The target is the HTH psq-type domain-containing protein from *Dreissena polymorpha*, shown here as what may be a single domain: MSDPPSKRWRVELSLEDKIKLIKESEMLPKPTLKMLSEKYGVGKSTIWDVVRKKSAYIFSVLKVT

The starting binder is an antibody Fv, with its heavy chain (H:) and light chain (L:) each numbered sequentially from the first residue: VH: QVQLVQSGAEVKKPGSSVKVSCKASGGSLYDSGISWVRQAPGQGLEWMGWIIIKIDMTNYAQKFQGRVIITADESSNTAYMELNSLKSEDTAVYYCAKVPRKRFGLSDRTVVILLMIWGQGTMVTVSS VL: DIVLTQTPLSLPVSLGDQASISCRSSQSLLDSDGLSNLHWYLQKPGQSPKLLIYKASNRFSGVPDRFSGSGSGTDFTLKISRVEAEDLGVYFCSQNSQGLQFTFGAGTKLELK

Here is the predicted structure of the unmutated complex.
């Protein structure tokens, strides 16, 4: 896949990546939003939104019965 | 059906630690969360924390942060709760409870997260 | 920090009475699905708690229809239309901030006069 000019490609995180991001955001010393943004290739607002909604992402790994 | 069987009662001295086990049968702990809740004699329920084994993630109630360690062993289908630096006020029955993600026949978009299946409880007595 | 306040803490009844238990939350428990994340448990003497009502008003499987839950947002009620001996015990309301925290009310002991 070629690297498209649109940043929309870089703002889509998989569930796995969102879980990794959440775990990293709680490590000590705490990473900055800038550090996480650069690591994951997404904007700071996307980082913030994933962390804010962490409960929903965390529990989504469980099978619904 | 899934059942949770906990380790037996313990008598501990102040300052020591206790580790309570919670073994699941009839289903895997891997596909759910496990919560720990305690109840002092004659008192209410107090949530301590949970673990989600699939992602190796824990979350603790603020009151217990730094004293409680919740772990799990996927191969033995067993969760553990360790409480350190015990005090007399830690005398309680300690429960594990399975935290499934359930729909209950509600709308496709409604998923319920709650403490559904509980172990039998483990009495921990802290006395000199 | 969500606080659940149950009233009364003790509810003496005769068999056949109607019973009503209140749970008030310090913050709204309303979820994006239009339902409230408030649940009710019964703990009979010497037993573990058992789920009765989930999402404020839905009876769990096997729970008799004499139990009903109502309310939304911050104010919730559990009613028992005709108390039977097997209904005696301690009732807890519980909330679960979309799974992040679980908190309980202090409990309401339903007991014979």
């Amino acid at each position: 896949m070629s690297d498209p000019p649109s940043k929309r490609w870089r703002v889509e995180l998989s569930l796995e990546d969102k879980i990794k991001l959440i775990k990293e955001s709680e490590m000590l010393p705490k990473p900055t939003l800038k550090m996480l943004s650069e690591k994951y290739g997404v904007g700071k607002s996307t980082i913030w939104d994933v962390v804010r909604k962490k409960s929903a992402y965390i529990f989504s790994v469980l099978k619904v019965t | 059906q899934v059942q949770l069987v906990q380790s037996g009662a313990e008598v501990k001295k102040p300052g020591s630690s206790v580790k309570v086990s919670c073994k699941a049968s009839g289903g895997s702990l891997y596909d759910s969360g496990i919560s720990w809740v305690r109840q002092a004699p004659g008192q209410g329920l107090e949530w301590m924390g949970w673990i989600i084994i699939k992602i190796d993630m824990t979350n603790y109630a603020q009151k217990f942060q730094g004293r409680v360690i919740i772990t799990a062993d996927e191969s033995s289908n067993t969760a553990y709760m360790e409480l350190n630096s015990l005090k007399s006020e830690d005398t309680a029955v300690y429960y594990c409870a399975k935290v499934p993600r359930k729909r209950f026949g509600l709308s496709d978009r409604t998923v319920v997260i709650l403490l559904m299946i509980w172990g039998q409880g483990t009495m921990v007595t802290v006395s000199s | 920090d969500i606080v659940l306040t149950q009233t009364p803490l003790s509810l003496p009844v005769s068999l056949g009475d109607q019973a009503s238990i209140s749970c008030r939350s310090s913050q709204s428990l309303l979820d994006s699905d239009g339902l409230s994340n408030l649940h009710w448990y019964l703990q009979k003497p010497g037993q573990s708690p058992k789920l009765l009502i989930y999402k404020a008003s839905n009876r769990f499987s096997g729970v008799p229809d004499r139990f009903s839950g109502s309310g939304s947002g911050t104010d919730f009620t559990l009613k028992i239309s005709r108390v039977e001996a097997e209904d005696l015990g301690v009732y807890f309301c519980s909330q679960n901030s979309q799974g992040l925290q679980f908190t309980f009310g202090a409990g309401t002991k339903l007991e014979l006069k």

Every structure and every binding outcome below is a computed prediction; nothing here was measured.

### Trial 1: H:K102→N with L:L100→D

Following H:K102→N and L:L100→D, how does the binder compare with the incumbent, here the starting design, in its binding to the target? It is predicted to bind worse, so the incumbent stays. In CDR-H3, H:K102 packs against the target's T65, while N102 only grazes V64. In CDR-L3, L:L100 rests on the target's K54 and S55, and D100 loses most of that contact. H:K54 also lets go of V61. Perhaps the smaller, charged aspartate cannot replace leucine's greasy contact, though the pair was tested together.

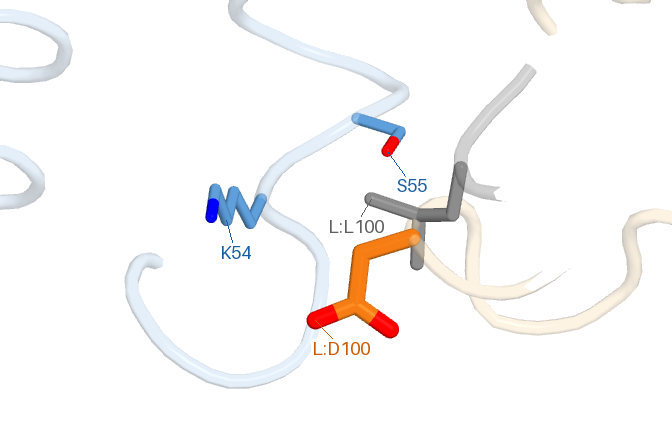
L:L100→D beside the target's K54 and S55, with the old side chain in gray, the new one in orange and the target in blue. In every panel, a dashed line is a polar contact in that particular model; the text counts only contacts that most of the models share.

### Trial 2: H:R101→S with L:G99→V

How would H:R101→S and L:G99→V change the binder's engagement with the target? The model expects them to weaken it, and neither is kept. H:R101, in CDR-H3, uses its side chain to hydrogen-bond the target's backbone at S60 and L62, and it packs on S60, L62 and V64. S101 keeps only T65 as a partner. In CDR-L3, V99 gains packing on the target's K54. A likely reason for the loss is that serine is too short to cover arginine's ground, but L:G99→V may contribute.

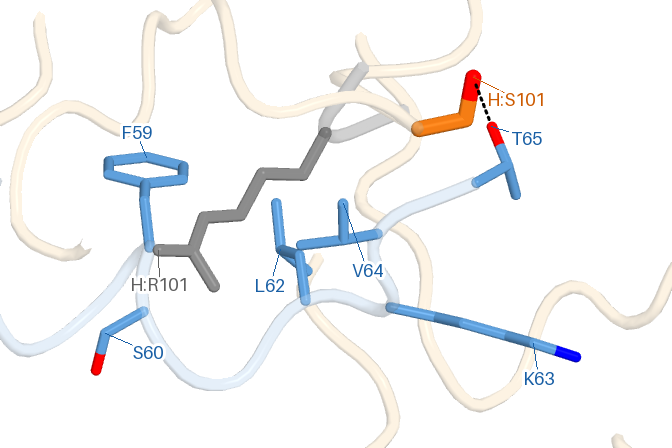
H:R101→S near the target's S60, L62, V64 and T65.

### Trial 3: H:P100→G with H:M116→V

Does the variant with H:P100→G and H:M116→V retain less affinity for the target than the incumbent? No, it is predicted to hold more, and both substitutions are carried forward. Both positions lie in CDR-H3, and neither side chain has a steady target contact before or after. Nearby, H:V99 picks up packing on the target's L62, while H:K54 loses its hydrogen bond to the backbone of V61 and H:K102 leaves T65. That mixed tally does not explain the gain, and nothing here separates the two substitutions.

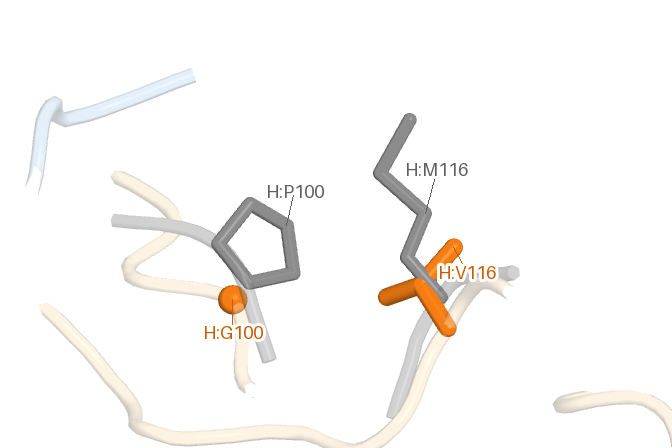
H:P100→G and H:M116→V, with no target residue close enough to be drawn.

### Trial 4: H:G33→D with H:V99→T

Give me a call on H:G33→D and H:V99→T: keep, cut or indifferent? Cut; binding is predicted to worsen by a large margin. H:V99, in CDR-H3, packs on the target's F59 and L62, and T99 has no steady contact at all. H:G33, in CDR-H1, sits lightly near L62, as does D33. The whole pose shifts, and H:D31 loses its packing on K63. One plausible reason is that polar threonine and charged aspartate both suit this greasy patch poorly; the trial cannot apportion blame.

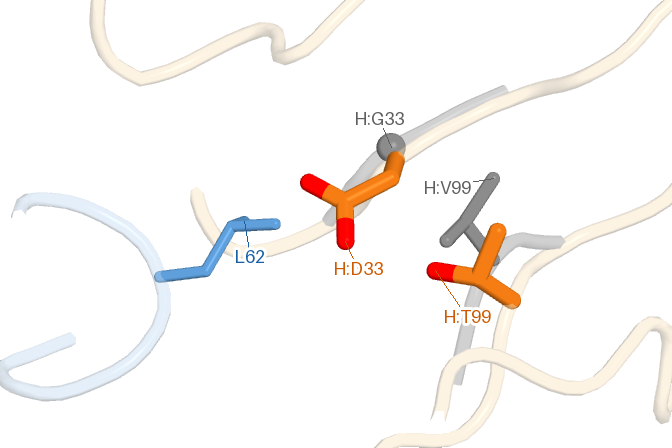
H:V99→T and H:G33→D near the target's L62, with the old binder laid onto the new pose.

### Trial 5: H:R101→K with H:R103→K

Following H:R101→K and H:R103→K, how does the binder compare with the incumbent in its binding to the target? It is predicted to bind comparably, so the incumbent stays. K101 still hydrogen-bonds the target's backbone through its side chain, now at F59 and L62, and still packs on L62 and V64, adding K63 but losing S60. K103 fares less well locally, giving up firm packing on V64 and a backbone pairing with T65. Lysine's similar length and positive charge may be why the swap costs so little.

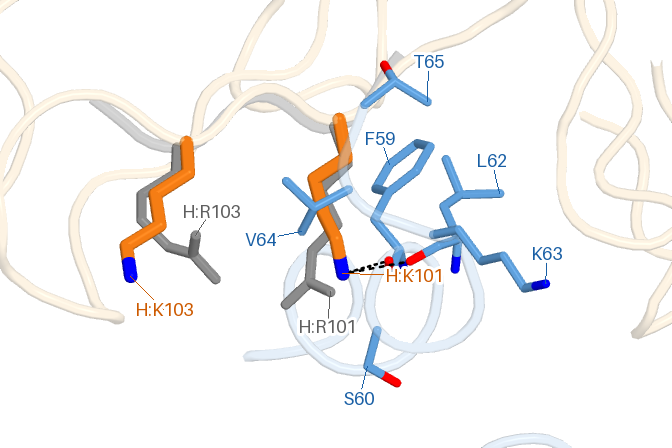
H:R101→K and H:R103→K around the target's F59, L62, V64 and T65.

### Trial 6: H:D31→E with L:N96→S

How would H:D31→E and L:N96→S change the binder's engagement with the target? They are predicted to leave it about unchanged, and the incumbent stays. H:D31, in CDR-H1, packs on the target's K63; E31 does too and adds a salt bridge. L:N96, in CDR-L3, has no steady target contact, and neither does S96. H:V99 loses its packing on L62. Both acids put a negative charge beside a positive lysine, which may explain why they look interchangeable.

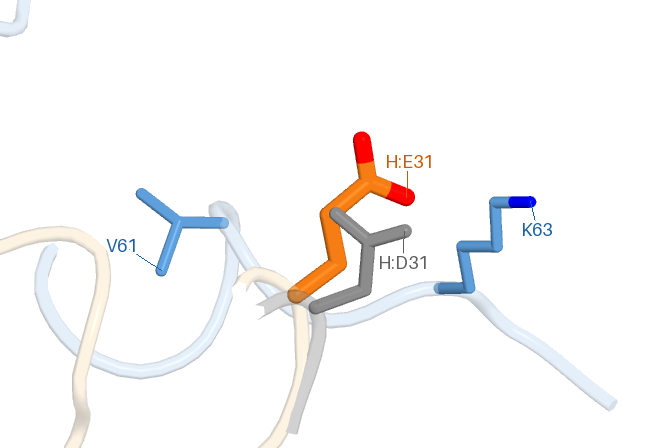
H:D31→E facing the target's K63, with V61 nearby.

### Trial 7: H:F104→V with H:V112→T

Does the variant with H:F104→V and H:V112→T retain less affinity for the target than the incumbent? No, it is predicted to retain about the same, and neither substitution is adopted. Both residues belong to CDR-H3, and neither has a steady target contact in either version. The one change at the interface is that H:R101 gains packing on the target's F59. A flat result is what one might expect where the altered side chains do not meet the target.

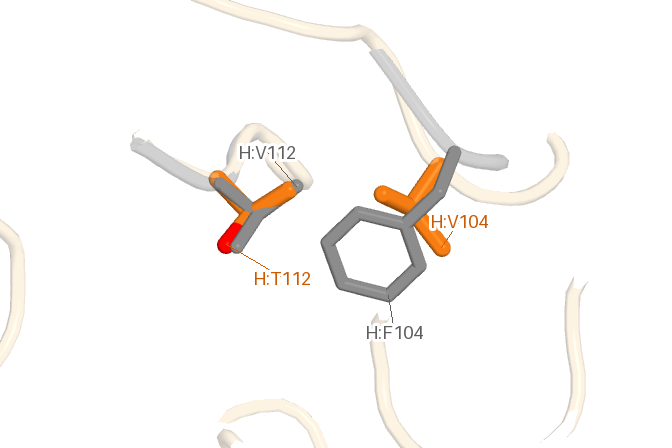
H:F104→V and H:V112→T, with no target residue near enough to be drawn.

### Trial 8: H:R101→W with L:G99→F

Give me a call on H:R101→W and L:G99→F: keep, cut or indifferent? Cut; binding is predicted to become far worse. W101 packs on the target's F59, L62 and V64, but it loses arginine's hydrogen bond to the L62 backbone and the backbone pairing with T65. F99 gains packing on K54, S55 and I58. Meanwhile H:W50 and H:I52 both leave F59. More aromatic surface evidently doesn't compensate in the model, perhaps because two bulky side chains disturb their neighbors.

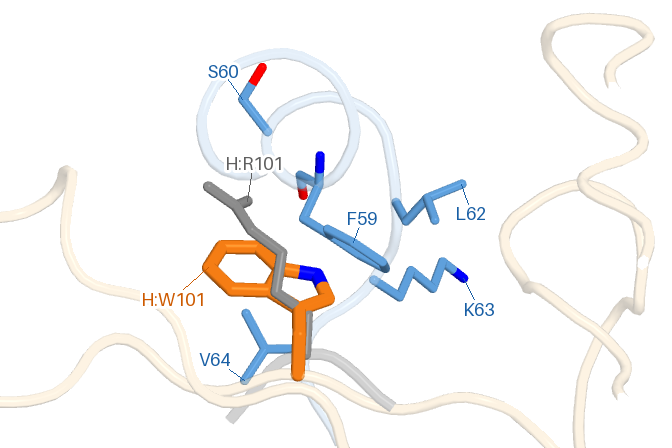
H:R101→W near the target's F59, L62 and V64, with the old binder laid onto the new pose.

### Trial 9: L:G99→P with L:L100→I

Following L:G99→P and L:L100→I, how does the binder compare with the incumbent in its binding to the target? It is predicted to bind worse, and the incumbent stays. In this stretch of CDR-L3, I100 keeps packing on the target's S55 and gains a backbone hydrogen bond there, but it loses K54. P99 still only brushes S55, and L:Q98 gives up its own backbone hydrogen bond to S55. With heavy-chain contacts to I58 and K63 gained as well, the contacts don't account for the drop.

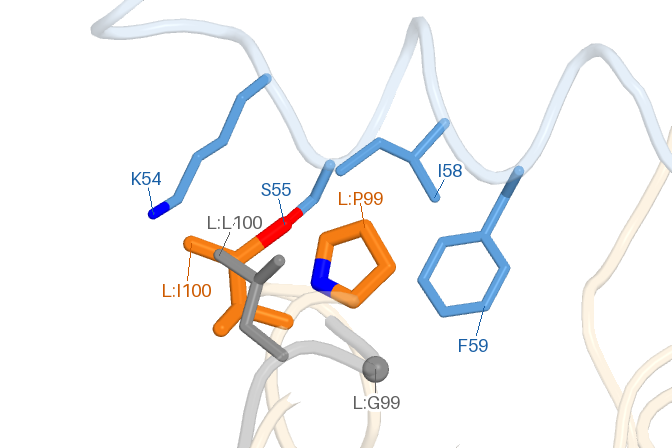
L:L100→I and L:G99→P near the target's K54, S55, I58 and F59.

### Trial 10: H:D31→N with L:G99→L

How would H:D31→N and L:G99→L change the binder's engagement with the target? The prediction is that they weaken it, so neither is kept. N31 forms a backbone pairing with the target's K63 but loses the side-chain packing there. L99 makes only a glancing contact with S55, L:Q98 loses its hydrogen bond to S55, and H:V99 leaves F59. Asparagine lacks the negative charge that aspartate offers K63, which may matter, though L:G99→L could equally be responsible.

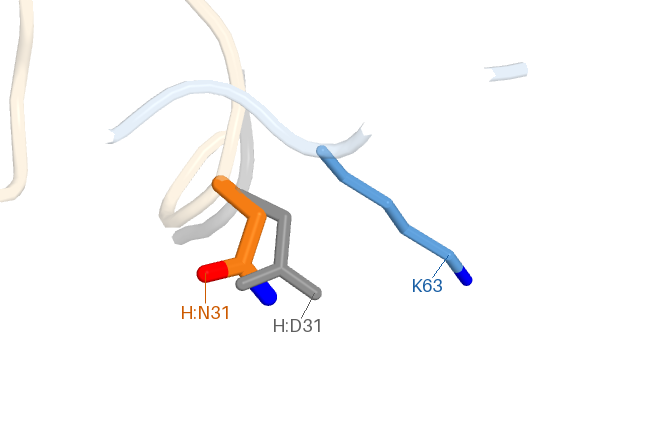
H:D31→N beside the target's K63.

### Trial 11: H:R101→K with L:S97→L

Does the variant with H:R101→K and L:S97→L retain less affinity for the target than the incumbent? No, it is predicted to retain about the same, and the incumbent stays. K101 again reaches the target's backbone at F59 and L62, packs on L62 and V64, and keeps its backbone bonds to T65. L:S97, in CDR-L3, barely meets S55, and L97 loses even that. H:V99 drops its packing on F59 and L62, while H:I52 gains L62. Lysine's retained charge and reach are again a reasonable explanation.

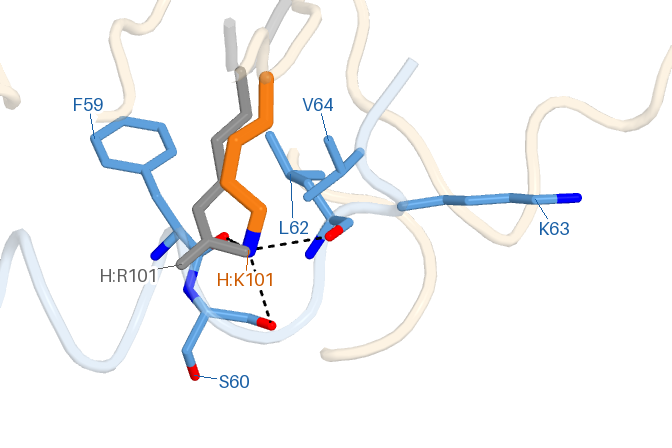
H:R101→K near the target's F59, S60, L62, K63 and V64.

### Trial 12: H:I53→L with H:L115→M

Give me a call on H:I53→L and H:L115→M: keep, cut or indifferent? Keep; binding is predicted to improve, and both join the incumbent. H:I53 sits in CDR-H2 and H:L115 in CDR-H3, and neither old nor new side chain steadily touches the target. Elsewhere, H:D31 gains a backbone pairing with the target's K63, H:I52 packs on L62 and L:L100 reaches E26, while H:V99 loses L62 and H:R103 loses its pairing with T65. These shifts don't clearly explain the improvement, and its source stays unresolved between the two.

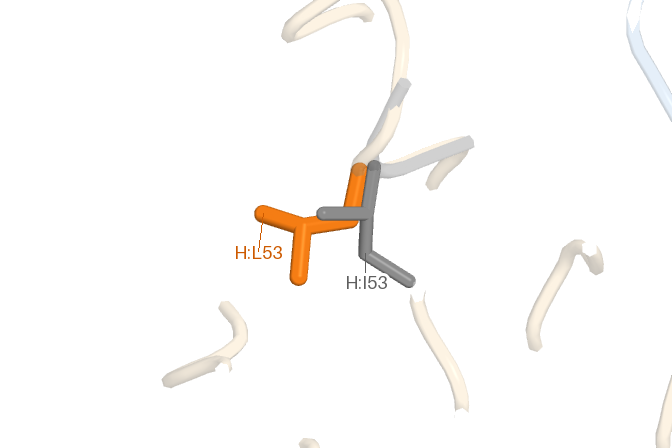
H:I53→L, with no target residue close enough to be drawn.

### Trial 13: H:R101→K with H:I113→V

Following H:R101→K and H:I113→V, how does the binder compare with the incumbent in its binding to the target? The two are predicted to bind comparably, so the incumbent stays. K101 keeps the side-chain hydrogen bonds to the target's backbone at S60 and L62, along with the backbone bonds to T65. It trades packing on S60 for K63. V113, in CDR-H3, still packs on F59. Both swaps are conservative in charge or greasiness, which fits a flat result.

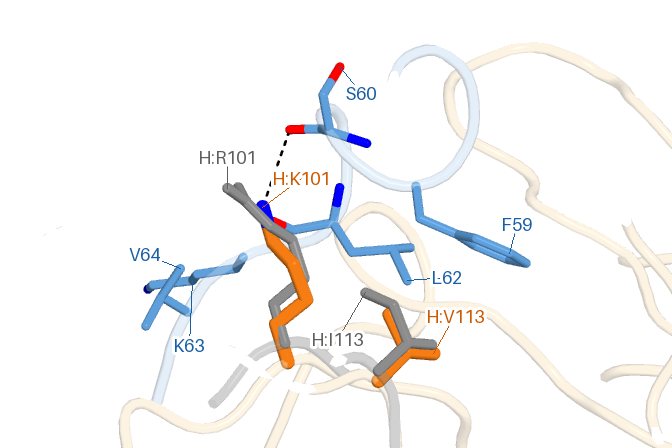
H:R101→K and H:I113→V near the target's F59, S60, L62, K63 and V64.

### Trial 14: H:T110→I with H:V112→T

How would H:T110→I and H:V112→T change the binder's engagement with the target? They are predicted to leave it about as it was, and neither is adopted. Both positions are in CDR-H3, without steady target contact before or after, and no contact elsewhere changes. With nothing altered at the interface, a flat prediction is unsurprising.

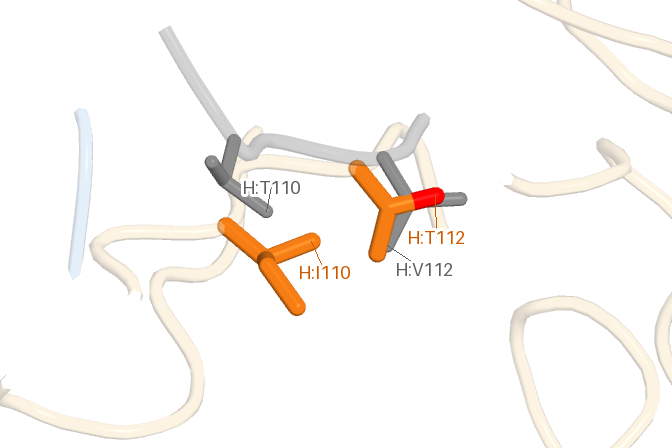
H:T110→I and H:V112→T, with no target residue within drawing distance.

### Trial 15: H:D31→W with H:R101→L

Does the variant with H:D31→W and H:R101→L retain less affinity for the target than the incumbent? Yes, it is predicted to retain less, and the incumbent stays. W31 preserves both the packing on the target's K63 and the backbone pairing with it. L101 keeps V64 and the backbone bonds to T65, but loses its packing on S60 and L62 and the side-chain hydrogen bonds to their backbone. Leucine's side chain cannot hydrogen-bond, a likely part of the cost, though tryptophan also removes the charge facing K63.

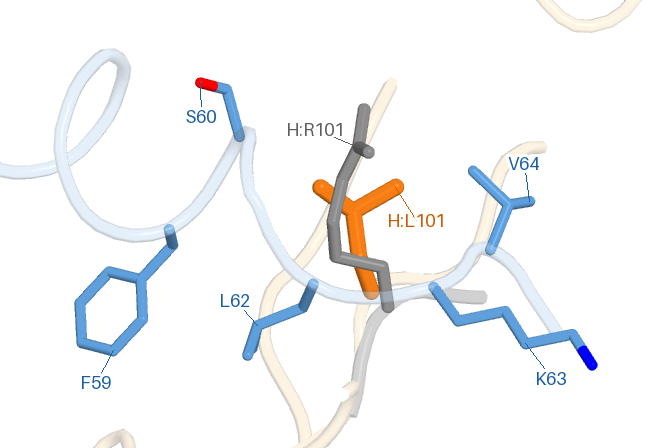
H:R101→L near the target's F59, S60, L62, K63 and V64.

### Trial 16: H:I55→F with H:M57→Y

Give me a call on H:I55→F and H:M57→Y: keep, cut or indifferent? Cut; binding is predicted to fall sharply. Both residues are in CDR-H2. F55 keeps the target's I19 and V61 and adds E16, but loses I58. Y57 keeps K23 and I58 and adds packing and a hydrogen bond with E26. Yet H:I52 leaves F59 and H:R101 loses its packing on S60. The larger aromatic rings may crowd this surface, gaining contacts locally while unsettling others.

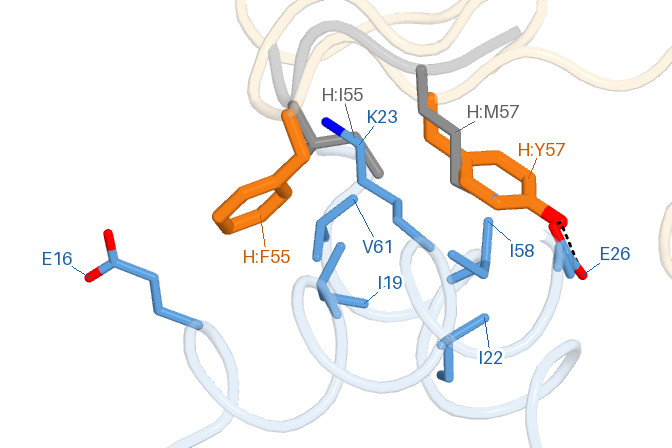
H:I55→F and H:M57→Y among the target's E16, I19, K23, E26, I58 and V61.

### Trial 17: H:I52→M with L:G99→Q

Following H:I52→M and L:G99→Q, how does the binder compare with the incumbent in its binding to the target? It is predicted to bind worse, and the incumbent stays. M52, in CDR-H2, keeps the target's F59 and L62 and adds I58. Q99 touches K54 and S55 as lightly as glycine did. L:L100 gains a backbone hydrogen bond to S55 but loses E26. The contacts don't explain this result.

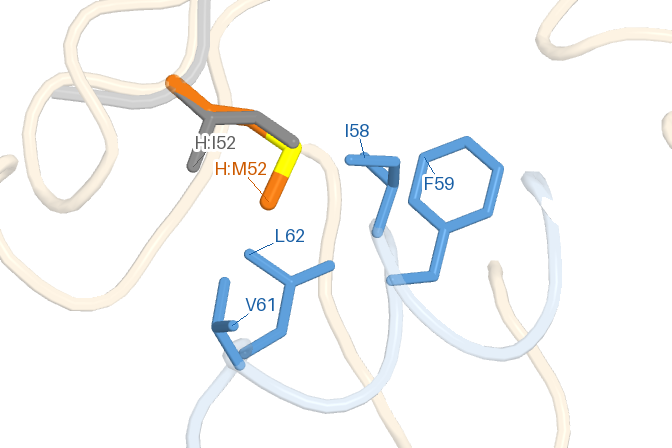
H:I52→M near the target's I58, F59, V61 and L62.

### The design that comes out on top

The best design is the one from trial 12, carrying H:P100→G, H:M116→V, H:I53→L and H:L115→M. It is predicted to bind far better than the start, with moderate confidence in the modelled interface: VH: QVQLVQSGAEVKKPGSSVKVSCKASGGSLYDSGISWVRQAPGQGLEWMGWIILKIDMTNYAQKFQGRVIITADESSNTAYMELNSLKSEDTAVYYCAKVGRKRFGLSDRTVVILMVIWGQGTMVTVSS VL: DIVLTQTPLSLPVSLGDQASISCRSSQSLLDSDGLSNLHWYLQKPGQSPKLLIYKASNRFSGVPDRFSGSGSGTDFTLKISRVEAEDLGVYFCSQNSQGLQFTFGAGTKLELK

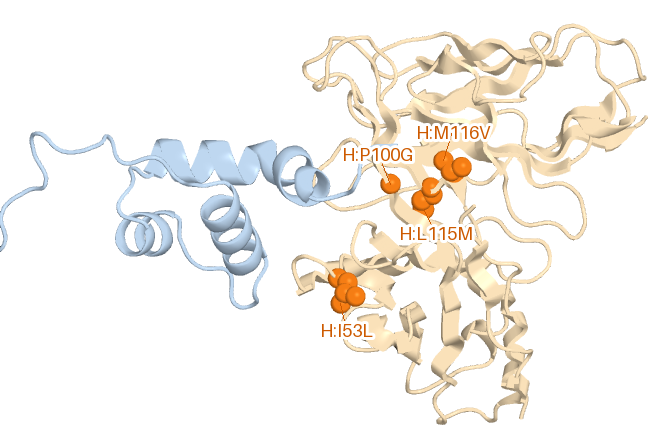
The whole final complex, with the target in pale blue, the binder in pale orange and the side chains that differ from the start as orange spheres.

### What this target wants from a binder

The predictions favor a greasy heavy-chain surface against the target's I19, I58, F59, V61 and L62. H:W50, H:I52, H:I55, H:M57 and H:I113 supply it. Valine serves at H:113, but the trials with larger aromatics at H:55 and H:57, or methionine at H:52, fared worse. H:V99 also touched this patch in some models, and swapping it for threonine coincided with a large loss.

At H:101, the predictions favor a long, positively charged side chain that can hydrogen-bond the target's backbone around S60 and L62. Lysine matched arginine in three trials; serine, leucine and tryptophan all appeared in losing pairs. At H:31, an acid facing K63 looks best: glutamate held level, while asparagine and tryptophan came with losses.

On the light chain, leucine at L:100 is the safer choice, since aspartate and isoleucine both appeared in weaker designs. Glycine at L:99 also looks worth keeping. Five replacements there all accompanied losses, but always with a partner substitution, so the case is suggestive only.

Finally, residues away from the target deserve attention. All four retained substitutions lack steady target contact, yet they arrived with the predicted gains. Other such changes were flat, so these positions are worth testing, but contacts alone won't say which will help.